# Nanobody variants against an ArsR family regulator

The target is a DNA-binding transcriptional regulator of the ArsR family, from Hyphomicrobiales. The site on it is a short loop together with the helices on either side, part of a later helix, and a patch of neighbouring strands.

Target sequence: MTRRLDEQSINSAATLLSAIENPKRLAILRILIEGEMPVGHLAETVGLSQSALSQHLAKLRNANVVQTRRDAQTIYYFSRSEPVRQILAALEDIFSEPVSKLSHSA

The binder is a nanobody (VHH), and it starts as: EVQLLESGGGLVQPGGSLRLSCAASGFTFKDSLMSWVRQAPGKGPEWVSGIGYRYGFTYYADSVKGRFTISRDNSKNTLYLQMNSLRAEDTAVYYCAKTKIWGSLDGLEYRGQGTLVTVSS

This is the structural model for those sequences.
Amino acid sequence: MTRRLDEQSINSAATLLSAIENPKRLAILRILIEGEMPVGHLAETVGLSQSALSQHLAKLRNANVVQTRRDAQTIYYFSRSEPVRQILAALEDIFSEPVSKLSHSA
Amino acid sequence: EVQLLESGGGLVQPGGSLRLSCAASGFTFKDSLMSWVRQAPGKGPEWVSGIGYRYGFTYYADSVKGRFTISRDNSKNTLYLQMNSLRAEDTAVYYCAKTKIWGSLDGLEYRGQGTLVTVSS
Repeated sequence: MTRRLDEQSINSAATLLSAIENPKRLAILRILIEGEMPVGHLAETVGLSQSALSQHLAKLRNANVVQTRRDAQTIYYFSRSEPVRQILAALEDIFSEPVSKLSHSA
Repeated sequence: EVQLLESGGGLVQPGGSLRLSCAASGFTFKDSLMSWVRQAPGKGPEWVSGIGYRYGFTYYADSVKGRFTISRDNSKNTLYLQMNSLRAEDTAVYYCAKTKIWGSLDGLEYRGQGTLVTVSS
């Protein structure tokens, strides 16, 4: 291996991977990389209870892979994490199919 | 130059259906978050529905949930809105929009000229 990861960088990578290894947290990130979403609607969109969503969002915030913005009484979530963008793109490349159906329903 | 050309509006009776289309050009449609926005006479604009570009996630305003269906055809660069069980309060000019924000007007990058939907007896 020609590149070196110091101990701090390895720990940061493990923290990132731990935050995204869950199927629901991956789904949340796939949504938030496409655009910002009001927090009030995110649970329905990913098929979670509000309490389960809150627990997942806390893990994502603690790993610094999502950000928030307030506009009046609305809190928006989004992801501008470059590591997340690169990992999601790599996962898409690894697991993508030549043909896919649009099958997502609310 | 970005162009969004809506069509399919018209006069319909309550309970009826319409299908709106939006032909897009001048940007990479398949990589864009798309929305429908409407503006009723004498009122401010209202976000109606949005659709993502990778996995087709959809999102709807509560006022239209269960009655309207957003979809897209990336091979034709076309966005659709199927409107069923129409009501008088759905009367509005409907706009196709390219946006960066789900469920809000705040990320609106481009909007078309609109197509009028009138729901009247």

Residues are numbered sequentially along each chain, not by an antibody scheme. Nothing here is measured: all structures and outcomes are computational predictions.

In the starting complex, the binder's CDR2 lies against target Arg30, Ile31, Glu34 and His41. Its CDR3 follows the target loop from Gly35 to Met37 and reaches Tyr76 on a strand. Each variant is compared with the template, the best design up to that point.

## L33F

Changing leucine to phenylalanine at this CDR1 position gives a poorer predicted binder. Binder Leu33 only grazes target Glu34 and Gly35, and with Phe33 the complex cannot be modelled with confidence. There may be too little room for a ring, although such slight contacts do not establish the cause.

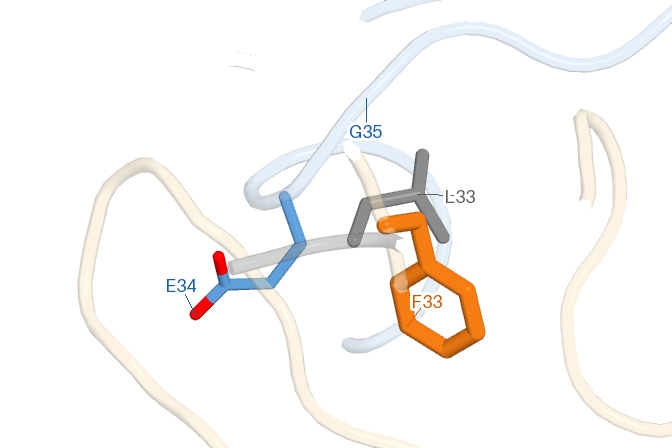
L33F beside target Glu34 and Gly35, with the old side chain in gray, the new one in orange and the target's residues in blue. Here and below, any dashes link polar atoms that lie close in one sampled model; the text follows the consensus of the predictions, so the two can differ.

## G52N

The variant with asparagine in place of this CDR2 glycine ranks worse. Binder Gly52 just brushes target Glu34, and the edit leaves no reliable docking arrangement. Glycine fits tight spaces and unusual backbone conformations, and either property could matter here.

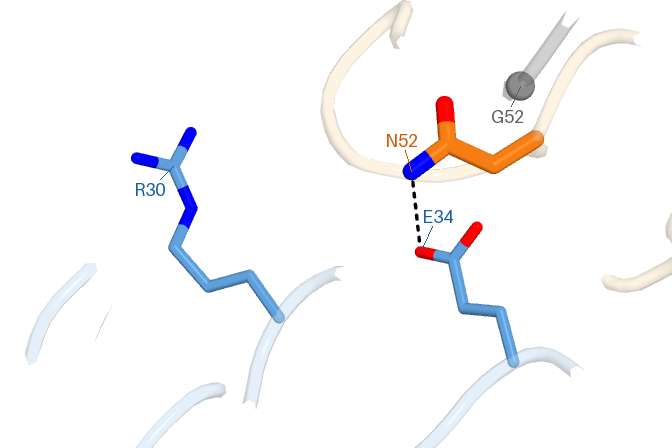
G52N shown with target Arg30 and Glu34.

## G52R

Arginine at the same position is also predicted to be harmful. A positive side chain might in principle pair with target Glu34, but the binder's placement becomes uncertain. Since both a neutral amide and a long cation do worse than glycine, the likely problem is adding a side chain here.

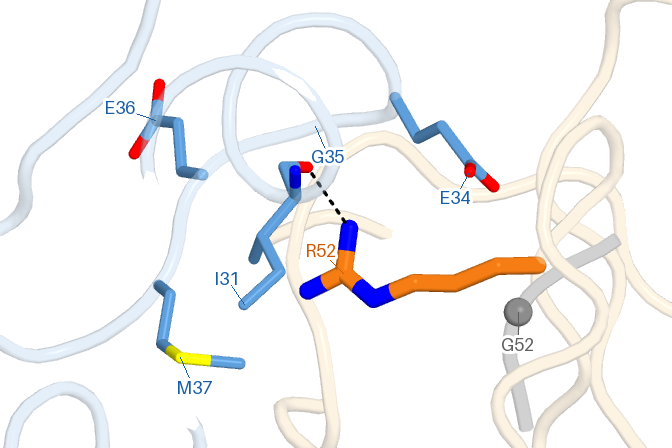
G52R shown with target Ile31 and Glu34 through Met37.

## I101Q

Glutamine at this CDR3 position makes a poorer predicted binder. Binder Ile101 rests against target Glu36 and Tyr76, whereas the glutamine variant has no dependable pose. A flexible, polar side chain is probably a weak substitute for hydrophobic bulk against a tyrosine ring.

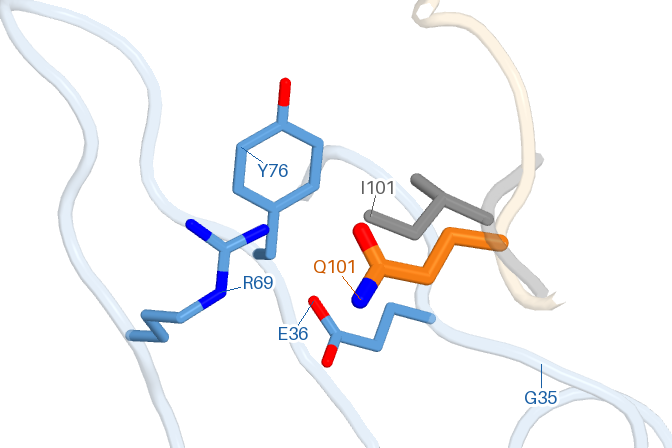
The I101Q variant laid onto the template's pose, with target Gly35, Glu36, Arg69 and Tyr76.

## I101W

With tryptophan there instead, the design ranks about the same. The binder adopts a different pose, in which Trp101 still meets target Tyr76 but exchanges Glu36 for Met37, Pro38 and His41. Taken with the glutamine result, this suggests that hydrophobic character matters more than exact shape. The template keeps Ile101.

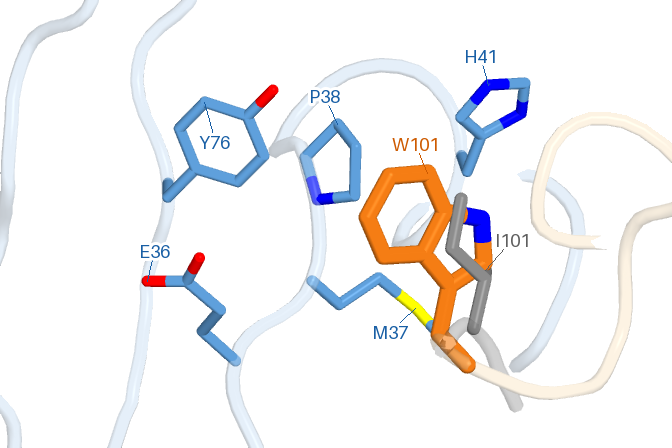
I101W with the old binder laid onto the new pose, showing target Glu36, Met37, Pro38, His41 and Tyr76.

## G56R

Replacing this CDR2 glycine with arginine gives a better predicted binder. Binder Gly56 has no consistent contact with the target, and Arg56 only skims His104 near the target's C-terminus. Next door, however, binder Tyr55 gains a backbone hydrogen bond to target Glu34. The benefit may therefore be indirect, with a less flexible residue helping to settle the CDR2 backbone. G56R is carried forward in the template.

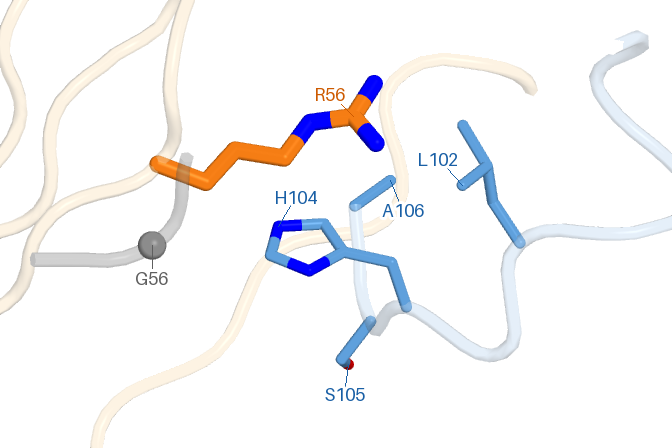
G56R shown with target Leu102, His104, Ser105 and Ala106.

## W102S

Serine in place of this CDR3 tryptophan ranks worse than the new template. Binder Trp102 lies against target Ile31, Gly35 and Met37 and donates a hydrogen bond to the Ile31 backbone. Ser102 retains only the main-chain hydrogen bond with target Glu36. Elsewhere, binder Trp47 takes over from Tyr59 in packing against target His41. The loss of the indole, which supplies both a broad surface and a hydrogen-bond donor, is the likeliest explanation.

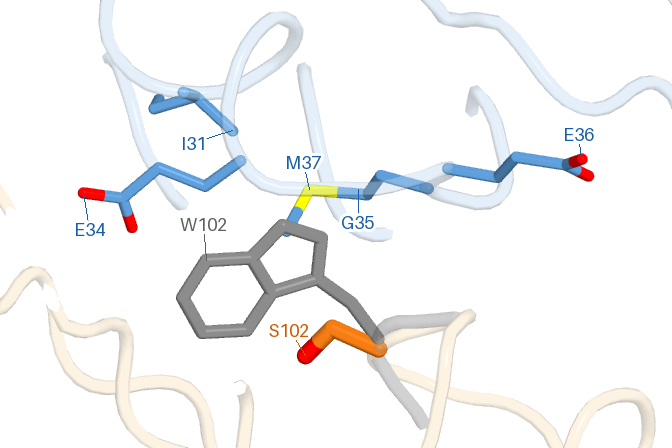
W102S shown with target Ile31 and Glu34 through Met37.

## Y55F

Removing the hydroxyl from this CDR2 tyrosine is predicted to be helpful. Binder Tyr55 contacts target Arg30, Ile33 and Glu92, and hydrogen-bonds to Glu92. Phe55 gives up that bond but keeps the packing and extends it to target Glu34 and Leu88. Binder Arg54, meanwhile, loses its packing against Glu34 and its salt bridge to Glu92.

The ring apparently sits better without its hydroxyl, among hydrophobic residues and the aliphatic stems of charged ones, and this seems to outweigh the polar contacts lost. Y55F joins G56R in the template.

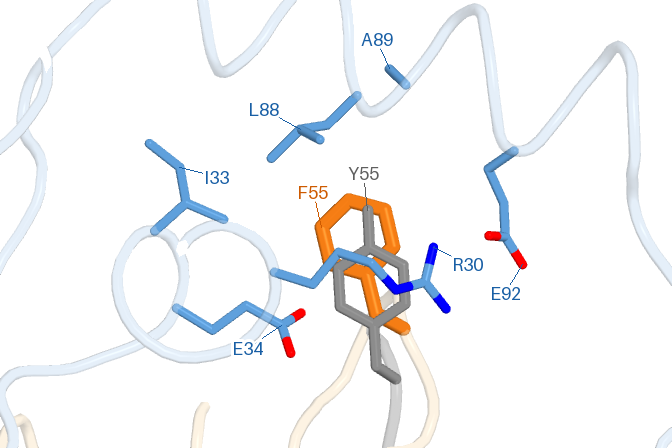
Y55F shown with target Arg30, Ile33, Glu34, Leu88, Ala89 and Glu92.

## Y59F

The same substitution further along CDR2 produces a far poorer predicted binder. Binder Tyr59 lies against target Met37, His41 and Thr45 and hydrogen-bonds to His41. Phe59 keeps only the Met37 contact, and the pose shifts. Here the hydroxyl appears to hold the ring in position against the helix, so the value of a tyrosine's hydroxyl depends on its surroundings.

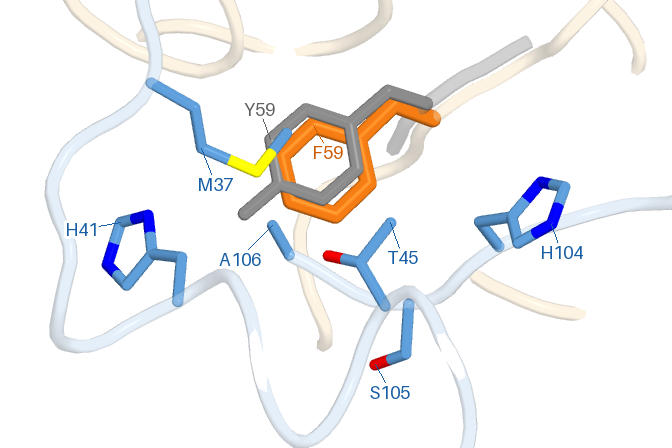
Y59F shown with target Met37, His41, Thr45 and His104 through Ala106.

## K100I

Swapping this CDR3 lysine for isoleucine is predicted to be harmless, though it brings no gain. Binder residue 100 meets target Glu36 through a hydrogen bond between the two backbones, which isoleucine makes just as lysine does. Lys100 stays in the template.

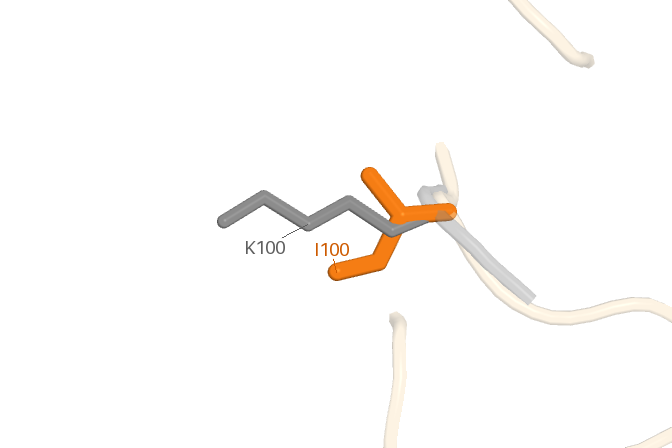
K100I, with no target residue close enough to be drawn.

## D106K

Reversing the charge at this CDR3 position makes the design rank better. Binder Asp106 hydrogen-bonds to target Tyr76 but sits close to another negative charge, target Asp71. Lys106 loses the hydrogen bond and forms a salt bridge with Asp71. Turning a repulsion into an attraction plausibly accounts for the gain, and the template now carries G56R, Y55F and D106K.

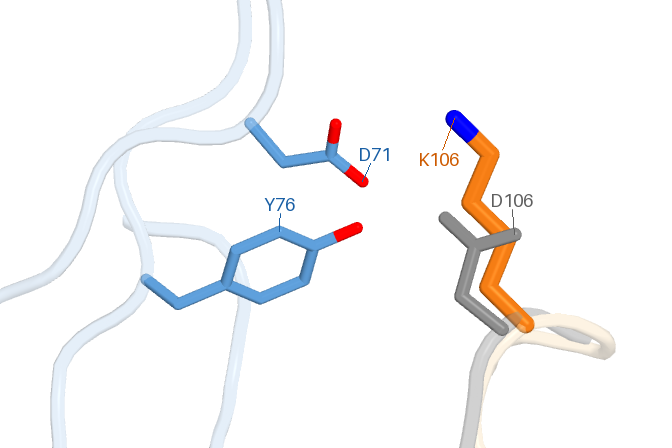
D106K shown with target Asp71 and Tyr76.

## F55G

Glycine at binder position 55 is predicted to be very harmful. In the template, Phe55 spans two target helices, touching Arg30, Ile33 and Glu34 on one and Leu88, Ala89 and Glu92 on the other, while its backbone hydrogen-bonds to Glu34. Without the ring, no convincing complex emerges. Glycine presumably empties that space and may loosen CDR2 as well.

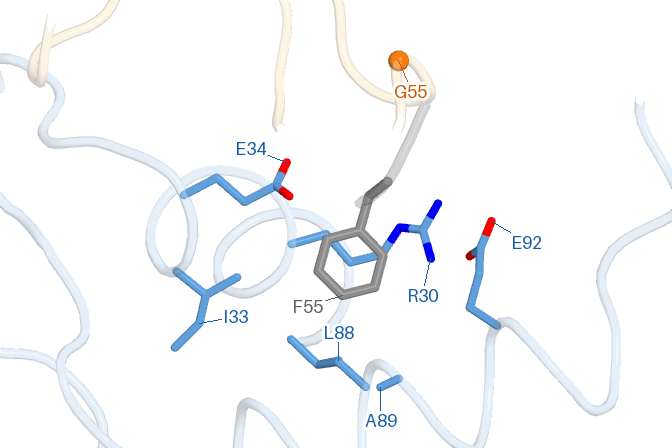
The F55G variant laid onto the template's pose, with target Arg30, Ile33, Glu34, Leu88, Ala89 and Glu92.

## Y53R

With arginine replacing this CDR2 tyrosine, the variant ranks far worse. Like Tyr53, binder Arg53 packs against target Glu34 and makes a backbone hydrogen bond to it, but it also brings a positive charge close to target Arg85. Binder Phe55 loses its packing against target Ile33 and Glu34, while binder Arg54 gains a salt bridge to target Glu92. Repulsion and the disturbed ring probably cost more than that bridge returns.

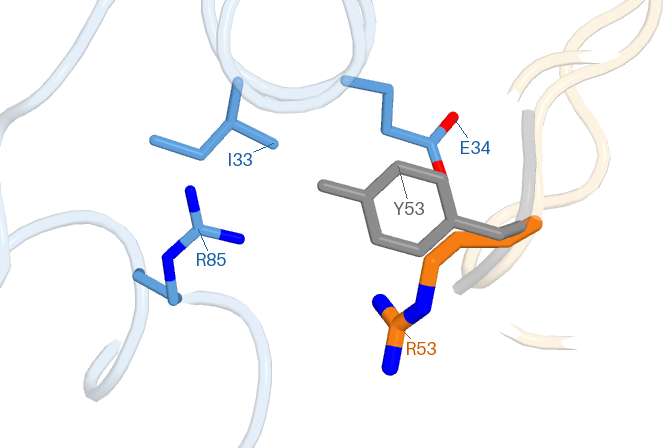
Y53R shown with target Ile33, Glu34 and Arg85.

## Y59R

Arginine at binder position 59 yields a poorer predicted binder. Tyr59 rests on target Met37 and Thr45 and hydrogen-bonds to His41, whereas Arg59 makes only glancing contact with them. Further away, binder Arg54 loses its hold on target Ala89 and Glu92. Binder Tyr53 gains a hydrogen bond to the target's Ile33 backbone, and binder Asp62 is no longer near the like charge of target Glu44, but these changes evidently do not compensate. As with Y59F, the inference is that this position needs ring and hydroxyl together.

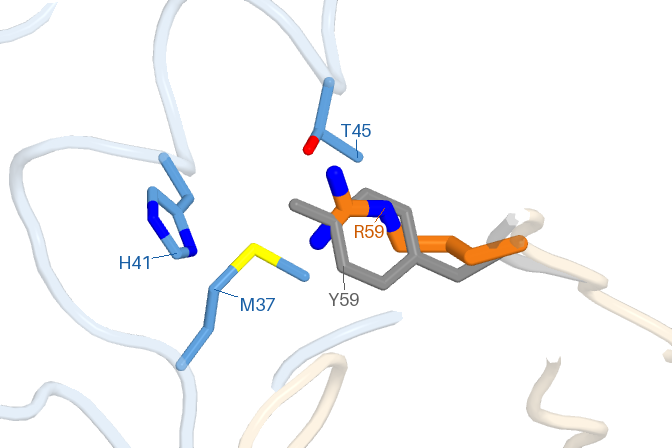
Y59R shown with target Met37, His41 and Thr45.

## K100T

Threonine at binder position 100 leaves the ranking essentially unchanged. The main-chain hydrogen bond with target Glu36 persists, and binder Arg54 loses its packing against target Glu92 at no evident cost. Charged, hydrophobic and small polar residues all serve here, as expected for a contact made by the backbone. The template again keeps Lys100.

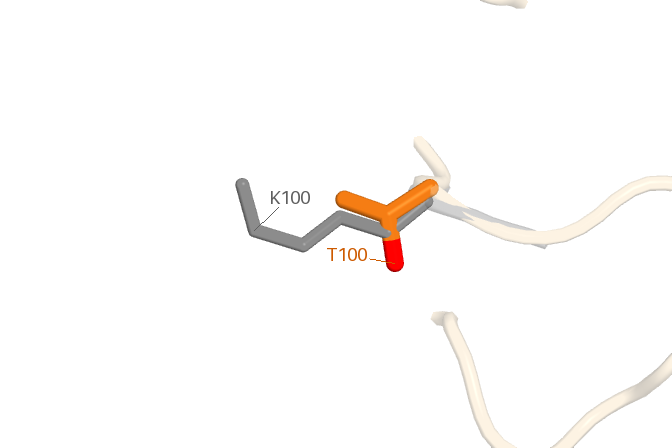
K100T, with no target residue near enough to appear.

## W102T

Putting threonine at binder position 102 gives a much poorer predicted binder. In this template, Trp102 packs against target Ile31, Gly35 and Met37, hydrogen-bonds to the backbones of Ile31 and Gly35, and pairs its main chain with that of Glu36. The threonine variant cannot be placed reliably. Like serine, threonine seems too small to stand in for the indole, although the two are tested on different templates and cannot be ranked directly against each other.

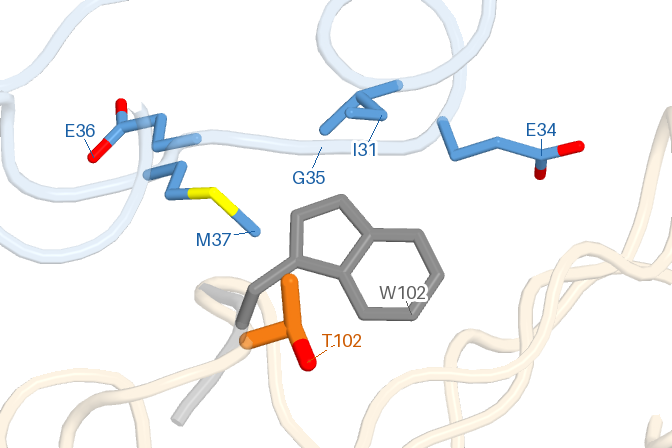
W102T shown with target Ile31 and Glu34 through Met37.

## R54S

Shortening this CDR2 arginine to serine is predicted to be harmful. Binder Arg54 reaches the target's later helix, where it lies against Ala89 and Glu92, hydrogen-bonds to the Ala89 backbone and forms a salt bridge with Asp93. Ser54 preserves only the backbone hydrogen bond to target Glu34, and binder Tyr59 also loses its packing against target Thr45. Serine probably lacks both the reach and the charge to engage the later helix.

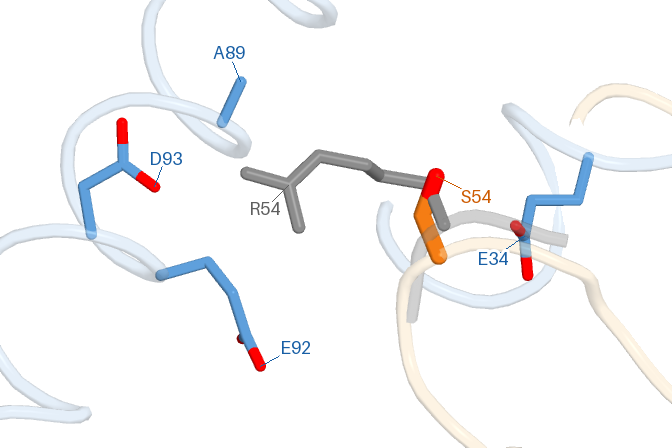
R54S shown with target Glu34, Ala89, Glu92 and Asp93.

## The design with Y55F, G56R and D106K

The best design of the series carries these three edits and ranks far better than the start. Its interface is predicted with confidence, though whether it really binds is unknown.

Final sequence: EVQLLESGGGLVQPGGSLRLSCAASGFTFKDSLMSWVRQAPGKGPEWVSGIGYRFRFTYYADSVKGRFTISRDNSKNTLYLQMNSLRAEDTAVYYCAKTKIWGSLKGLEYRGQGTLVTVSS

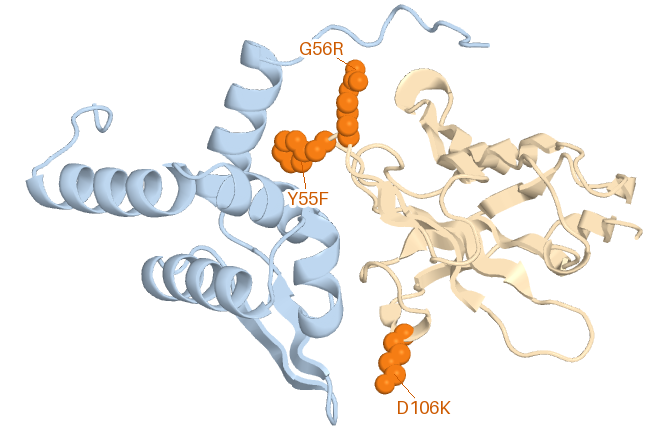
The whole final complex, with the target in pale blue, the binder in pale orange and the side chains that differ from the start as orange spheres.

## What this target wants from a binder

The predictions favor an interface built on aromatic side chains, supported by hydrogen bonds from the binder's backbone to target Glu34 and Glu36. Binder Trp102 covers target Ile31 and the adjoining loop. Binder position 55 does best with phenylalanine between target Ile33 and Leu88, whereas position 59 does best with tyrosine, whose hydroxyl reaches target His41. At binder position 101, a hydrophobic side chain against target Tyr76 is preferred, with some freedom in size.

Charge is favored where it complements the local surface: binder Arg54 near target Glu92 and Asp93, and binder Lys106 opposite target Asp71. Arginine is also preferred to glycine at binder position 56, perhaps through its effect on the loop, while position 100 contributes its backbone and accepts varied side chains.

On the binder, the predictions argue against shrinking residues 54, 55 or 102, replacing Tyr59, putting glutamine at 101, or adding bulk at Leu33 or Gly52. They also disfavor facing a target charge with its like, as with aspartate at 106 beside target Asp71, or arginine in place of Tyr53 beside target Arg85.